Designing a nanobody against Babesia proteasome assembly chaperone 4

The site in question, a strand lying beside a helix, posed an awkward chemical problem: it mixed greasy side chains with charged and polar groups. Burying the greasy parts is generally favorable, but polar groups stripped of water need new partners.

Target: MEVHKASFSVYDKTLNVMSVELKSGVYIWVGDESLTFQDLHCGFPNTTIQGEDTLGTTLIGDLDAISSDISKALAKKLNIPVFLSLNYDETDCTVQSVLQQELMDTIINMYPQYVKT

Starting nanobody: QVQLQESGGGLVQAGSSLRLACAATGSSLTFNRMGWYRQAPGKQRGMVAIIQRGGNPYYADSVKGRFTISRDNAKNTVYLQMNSLKPEDTATYYCHATALRYIGSYLGEADYWGQGTQVTVSS

Co-folded model of the target and the binder:
């Protein structure tokens, strides 16, 4: 099993990424050097019968965590299930928006073979 | 070879304005961050302003409200509008950019620096 590694920055703070491909999806861990694991959300690429929303579920952590939204967005973009553990304690909405943008870009560059055209 | 070229520095009086520009040449890289750092004689280099690809700016407290950073992604150029300049703004201003690059199997940020442009603010 190959571990894919990356890093990206949100302003002047750097975050590490570790990701592995699963039989049916990808697992993505994001965090600092403390290697914490207190958040886990799964996003699915499929939509409801009405075709409007991606599905997701919280496995560990808060239901309203930004990682829930990010896991759904990634699953939609990659068209595979995404298990995201985001271990970054930030409540500022502007910083969270930058985090989401940079993480999305990093994962898209990590897995270009999955990106839906 | 990627090169960052600064322009727009000079000598001005306190209260004046300057606009710095930094253009990236020699590559079609897309930079995830661009920014400005400054170093006064005898001081450490410090962050002035950073702007992410999406246009989200971040400023040092000492320049917030006076300086405005912007970028033109099509031209790979970052700008720093410096208003209400003070003598303590006197420094060499360095352009900085980062891009995601593979180093072996690791996808990380590569740093690029300009040569610097002098800004001198006289009282």
């Amino acid at each position: 099993m190959e571990v894919h590694k990356a890093s990206f920055s949100v302003y002047d703070k750097t975050l590490n990424v570790m990701s592995v491909e699963l039989k049916s999806g990808v697992y993505i861990w994001v965090g600092d050097e403390s290697l914490t694991f207190q958040d886990l959300h799964c996003g699915f690429p499929n939509t409801t019968i009405q075709g409007e929303d991606t599905l997701g579920t919280t496995l560990i952590g808060d239901l309203d965590a930004i990682s829930s939204d990010i896991s759904k967005a990634l699953a939609k973009k990659l068209n595979i299930p995404v298990f995201l553990s985001l271990n970054y304690d930030e409540t500022d909405c502007t910083v969270q928006s930058v985090l989401q943008q940079e993480l999305m870009d990093t994962i898209i560059n990590m897995y270009p073979q999955y990106v839906k055209t | 070879q990627v090169q960052l070229q600064e322009s727009g520095g000079g000598l001005v009086q306190a209260g004046s304005s300057l606009r710095l520009a930094c253009a990236a040449t020699g590559s079609s890289l897309t930079f995830n961050r661009m920014g400005w750092y400054r170093q006064a004689p005898g001081k450490q280099r410090g962050m002035v302003a950073i702007i992410q690809r999406g246009g989200n700016p971040y400023y040092a407290d000492s320049v917030k409200g006076r300086f405005t950073i912007s970028r033109d992604n099509a031209k790979n150029t970052v700008y720093l509008q410096m208003n209400s300049l003070k003598p303590e703004d006197t420094a060499t201003y360095y352009c900085h950019a980062t891009a995601l690059r593979y180093i072996g199997s690791y996808l990380g940020e590569a740093d690029y620096w300009g040569q610097g442009t002098q800004v001198t603010v006289s009282s």

All structures and binding effects here were inferred by computation, and none was observed in an experiment. Numbering runs sequentially along each chain, not by an antibody scheme. The starting nanobody, which had no reliable modelled binding position, was the first working design. Each mutant was made from the working design and compared with it, and only gains were carried forward.

1. R33Y in CDR1, with G108N and E109S in CDR3, gave a predicted loss. Neither this mutant nor its parent docked convincingly, so there were no dependable contacts to explain it.

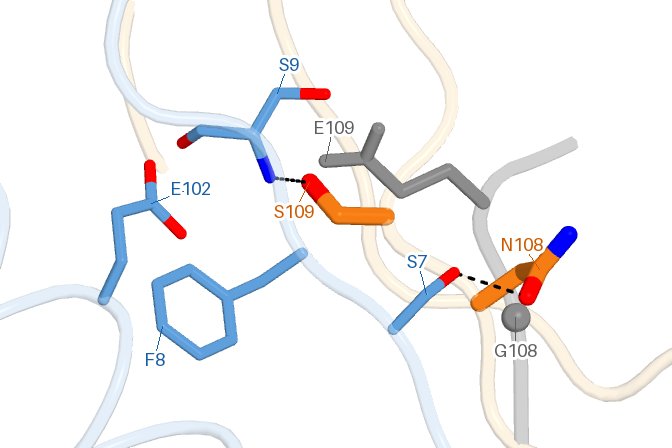
Binder E109S and G108N with target S7, F8, S9 and E102; old side chains are gray, new ones orange and target residues blue. The close-ups each come from a single predicted structure, whose polar contacts are dashed; some don't hold up in repeat predictions, and the text doesn't count them.

2. Combining N32H, R53K and Y106W, one in each CDR, also brought a predicted loss. The placement stayed uncertain, and no single mutation could be blamed.

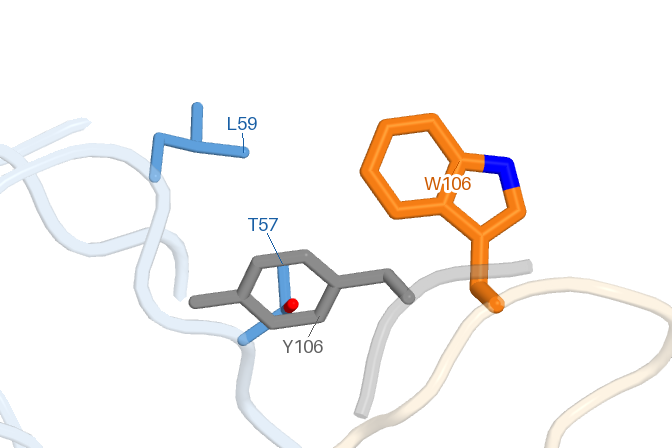
Binder Y106W with target T57 and L59, the old binder overlaid on the new pose.

3. Q52Y in CDR2 produced a large predicted gain and became the working design. The glutamine version had no settled position, but now the tyrosine lay against target Y11, V98 and E102 and hydrogen-bonded to the backbone of target S9 and Y11. Tyrosine probably suited this junction of strand, loop and helix because its ring could cover nonpolar surface while its hydroxyl satisfied backbone groups.

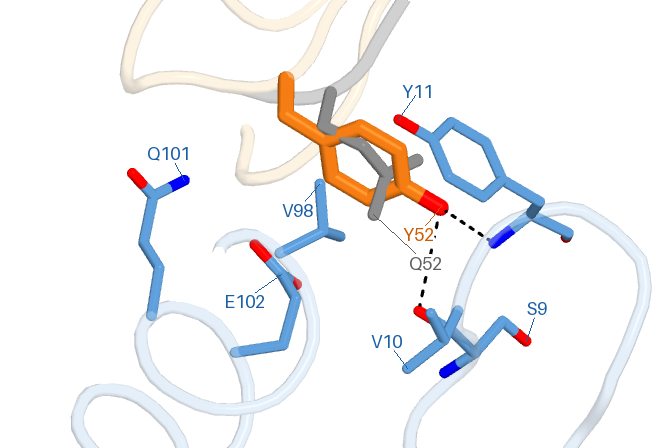
Binder Q52Y with target S9, V10, Y11, V98, Q101 and E102.

4. Y106E in CDR3 left predicted binding essentially unchanged. The tyrosine had rested against target K5 and A6 and hydrogen-bonded to target S7, whereas glutamate kept only the K5 contact. The ring and its hydrogen bond seemed dispensable.

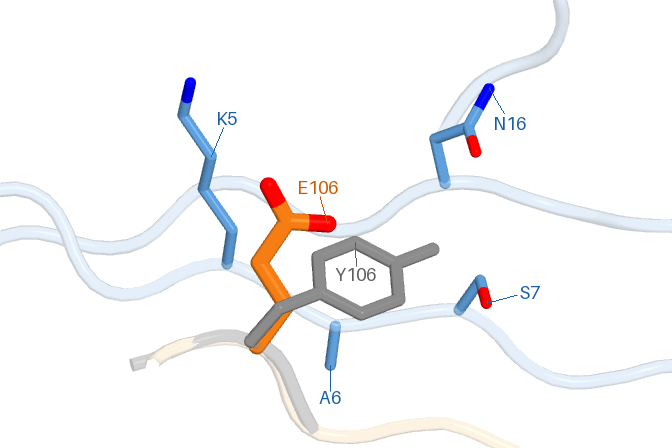
Binder Y106E with target K5, A6, S7 and N16.

5. With L100V in CDR3 came a predicted loss. Leucine had leaned on T106 of the target helix, and valine met target N109 instead. Elsewhere, binder Y106 gained packing against target S7, while binder E109 lost its packing against target S9. The shorter side chain may have reached the helix less well.

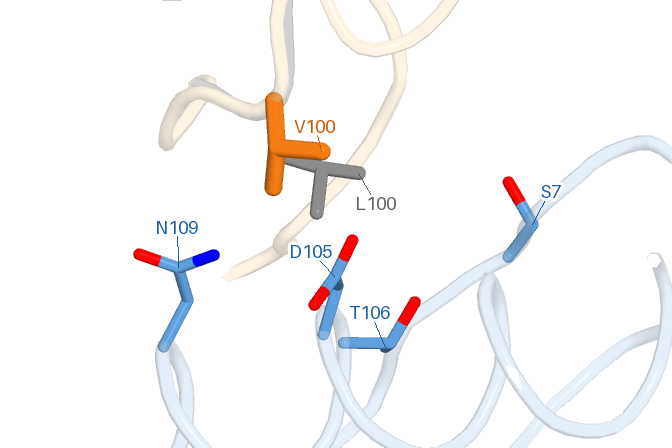
Binder L100V with target S7, D105, T106 and N109.

6. Y102L in CDR3 caused a large predicted loss, and the complex could no longer be placed reliably. The tyrosine had only grazed target N109 and M110, too little to explain the result. It might have supported the loop's shape.

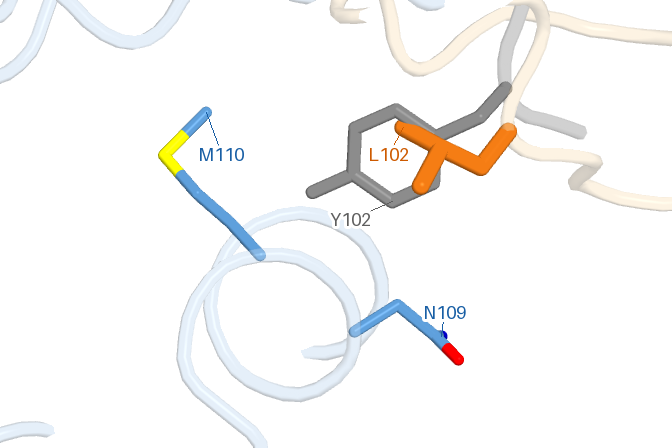
Binder Y102L with target N109 and M110.

7. L100R yielded a predicted gain and joined the working design. Where leucine had simply contacted target T106, arginine formed salt bridges with target E102 and D105, hydrogen-bonded to T106, and lay along D105, T106 and N109 of the same helix. A long, positive side chain evidently suited this acidic patch, apparently outweighing the loss of binder E109's packing and backbone hydrogen bond at target S9.

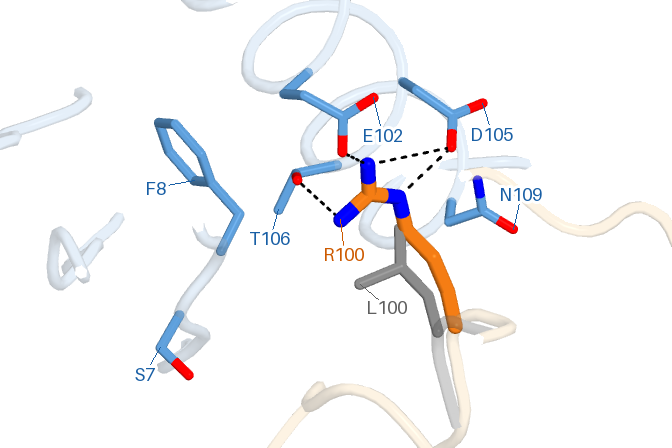
Binder L100R with target S7, F8, E102, D105, T106 and N109.

8. Y58L in CDR2 was predicted to be roughly neutral. Both side chains sat against target Y11, suggesting that nonpolar contact sufficed here without an aromatic ring.

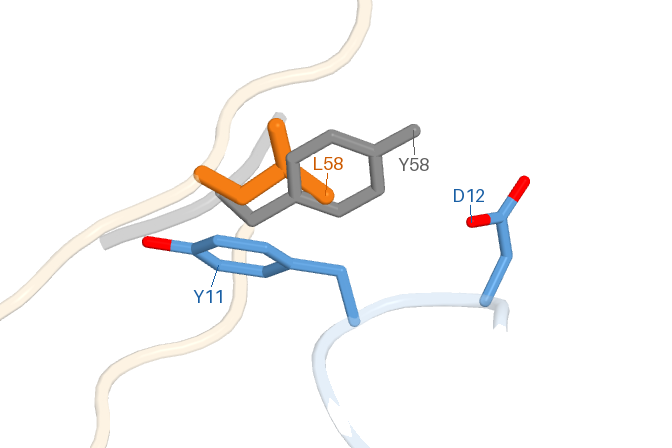
Binder Y58L with target Y11 and D12.

9. For L107E in CDR3, the result was a large predicted loss. Leucine had nestled among target A6, T106, N109 and M110, while its backbone hydrogen-bonded to the backbone of target K5 and S7. With glutamate, no credible binding arrangement remained. Burying a charge between strand and helix was probably costly enough to undo the backbone pairing too.

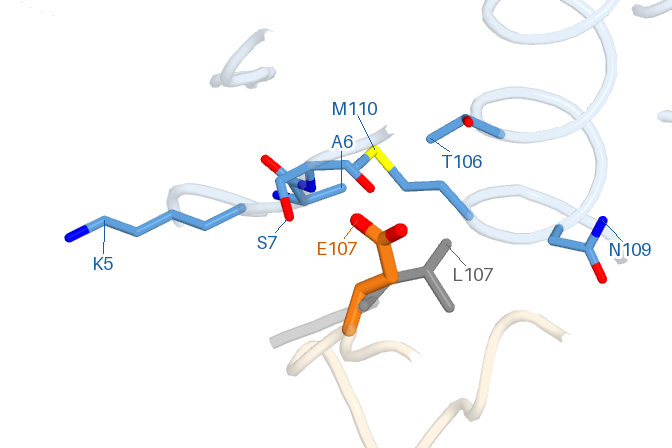
Binder L107E overlaid on the earlier design's pose, with target K5, A6, S7, T106, N109 and M110.

10. Y106A made no appreciable difference to predicted binding. Alanine kept the contact with target K5 but gave up tyrosine's contacts with target A6 and S7, and binder E109 regained its hydrogen bond to the target S9 backbone. As with glutamate, the ring appeared unnecessary.

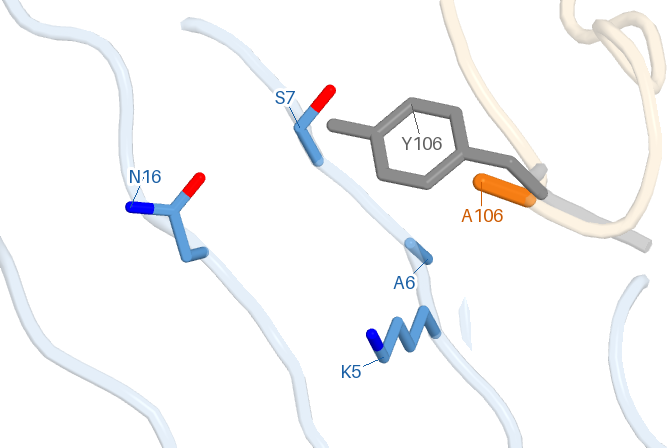
Binder Y106A with target K5, A6, S7 and N16.

11. R33Y, Y102S and Y106L together led to a large predicted loss, with no trustworthy docking. Binder R33 had brushed target S9, Y102 had skimmed the helix, and Y106 had lain along the strand. Removing Y102 was a plausible cause, given mutant 6, but this combination could not isolate it.

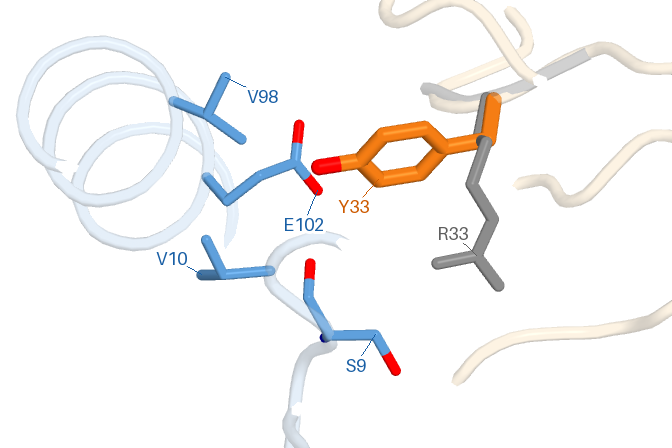
Binder R33Y overlaid on the earlier design's pose, with target S9, V10, V98 and E102.

12. R100S resulted in a large predicted loss. Serine only just reached target N109, forfeiting arginine's salt bridges, hydrogen bonding and close fit along the helix. Binder N56 also lost its hydrogen bond to target Q101. New bonds from binder R33 and E109 to the backbone of target Y11 and S9, respectively, did not compensate. Both reach and charge seemed to matter at binder position 100.

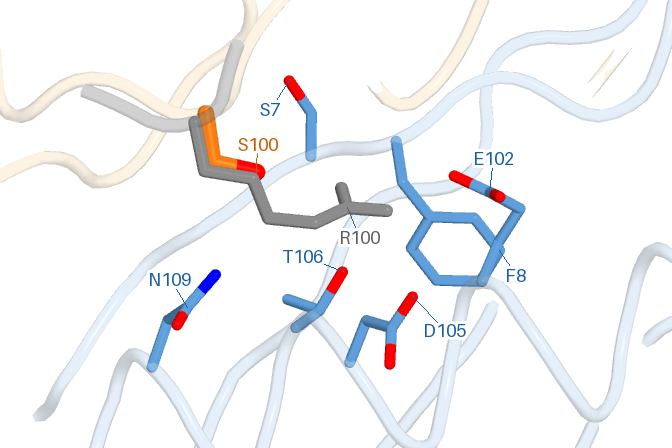
Binder R100S with target S7, F8, E102, D105, T106 and N109.

13. Y58F, R100H and L107D added up to a large predicted loss and left the binding position unresolved. Phenylalanine was a mild change beside target Y11. However, histidine is shorter than arginine and mostly uncharged, a poor match for target E102 and D105, and aspartate put a charge where leucine had fitted. Either could have been responsible.

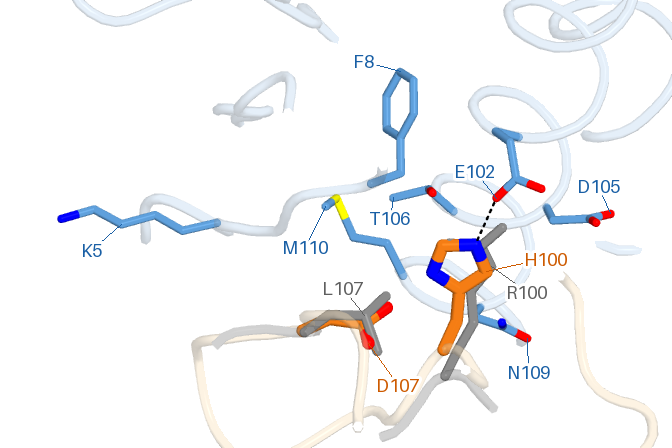
Binder R100H and L107D with target K5, F8, E102, D105, T106, N109 and M110.

14. A predicted loss followed N32T, G54A and S105P, one in each CDR. Asparagine had hydrogen-bonded to target E102, while threonine only skirted target E102 and D105. Binder positions 54 and 105 kept their faint contacts with target Q101 and K5, respectively. The missing hydrogen bond may have mattered, though replacing a glycine or adding a proline can also strain a loop.

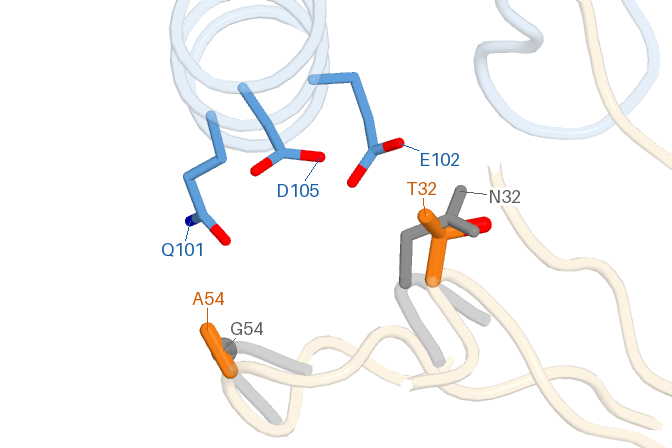
Binder N32T and G54A with target Q101, E102 and D105.

15. Y58W, L107S and E109Y gave a large predicted loss, without a dependable model of the complex. Binder Y58 had contacted target Y11, and binder E109 had sat against target F8, near the like charge of target E102. Any relief of that repulsion was not enough. Serine probably left leucine's niche underfilled, although the bulkier aromatics could also have interfered.

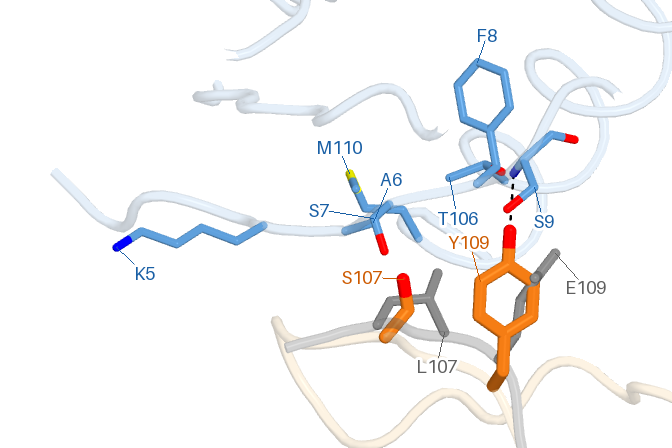
Binder L107S and E109Y with target K5, A6, S7, F8, S9, T106 and M110.

16. S105D, Y106E and G108K, all in CDR3, delivered a predicted gain and were kept. Binder positions 105 and 108 remained in only light contact with target K5 and S7, respectively. Binder E106 lay against target K5 and A6, without tyrosine's hydrogen bond to S7, and binder E109 recovered its packing and backbone hydrogen bond at target S9. Extra negative charge near target K5 may have helped, but Y106E alone had been neutral in an earlier design, and no single mutation could be credited.

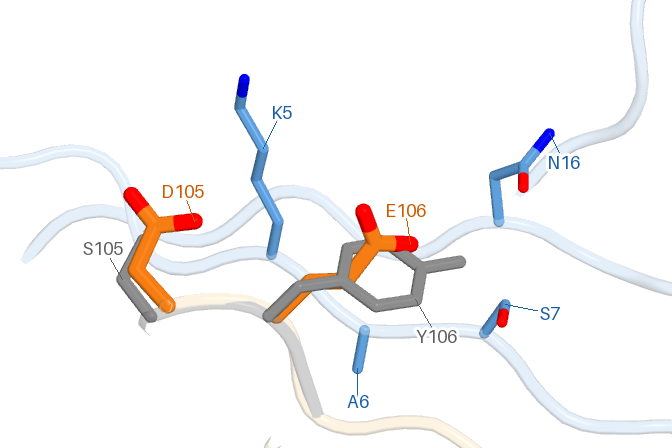
Binder Y106E and S105D with target K5, A6, S7 and N16.

That last mutant was the best overall. Carrying Q52Y, L100R, S105D, Y106E and G108K, it had a confidently modelled interface and a large predicted gain over the start.

Final nanobody: QVQLQESGGGLVQAGSSLRLACAATGSSLTFNRMGWYRQAPGKQRGMVAIIYRGGNPYYADSVKGRFTISRDNAKNTVYLQMNSLKPEDTATYYCHATARRYIGDELKEADYWGQGTQVTVSS

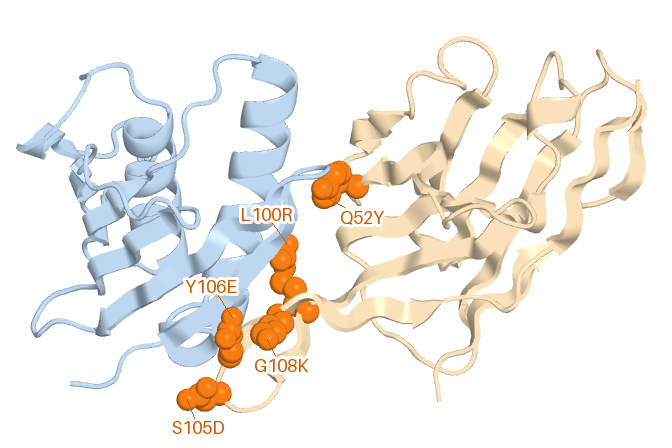
The final complex, with the target pale blue, the binder pale orange and side chains that differ from the start as orange spheres.

Overall, the predictions favored a binder that gripped strand and helix together through three main positions. These were tyrosine at 52, covering target Y11 and V98 and bonding to the target backbone; arginine at 100, reaching target E102 and D105; and leucine at 107, filling the space by target A6, T106 and M110 while its backbone paired with the strand.

They also favored keeping binder Y102, for reasons its contacts did not reveal, and more tentatively binder N32 for its hydrogen bond to target E102. Binder position 58 accepted leucine or tyrosine against target Y11, position 106 tolerated a small or acidic residue, and D105, E106 and K108 in the binder were supported only as a set. The changes to avoid were a short side chain at binder position 100, a negative charge at 107, and loss of the tyrosine at 102.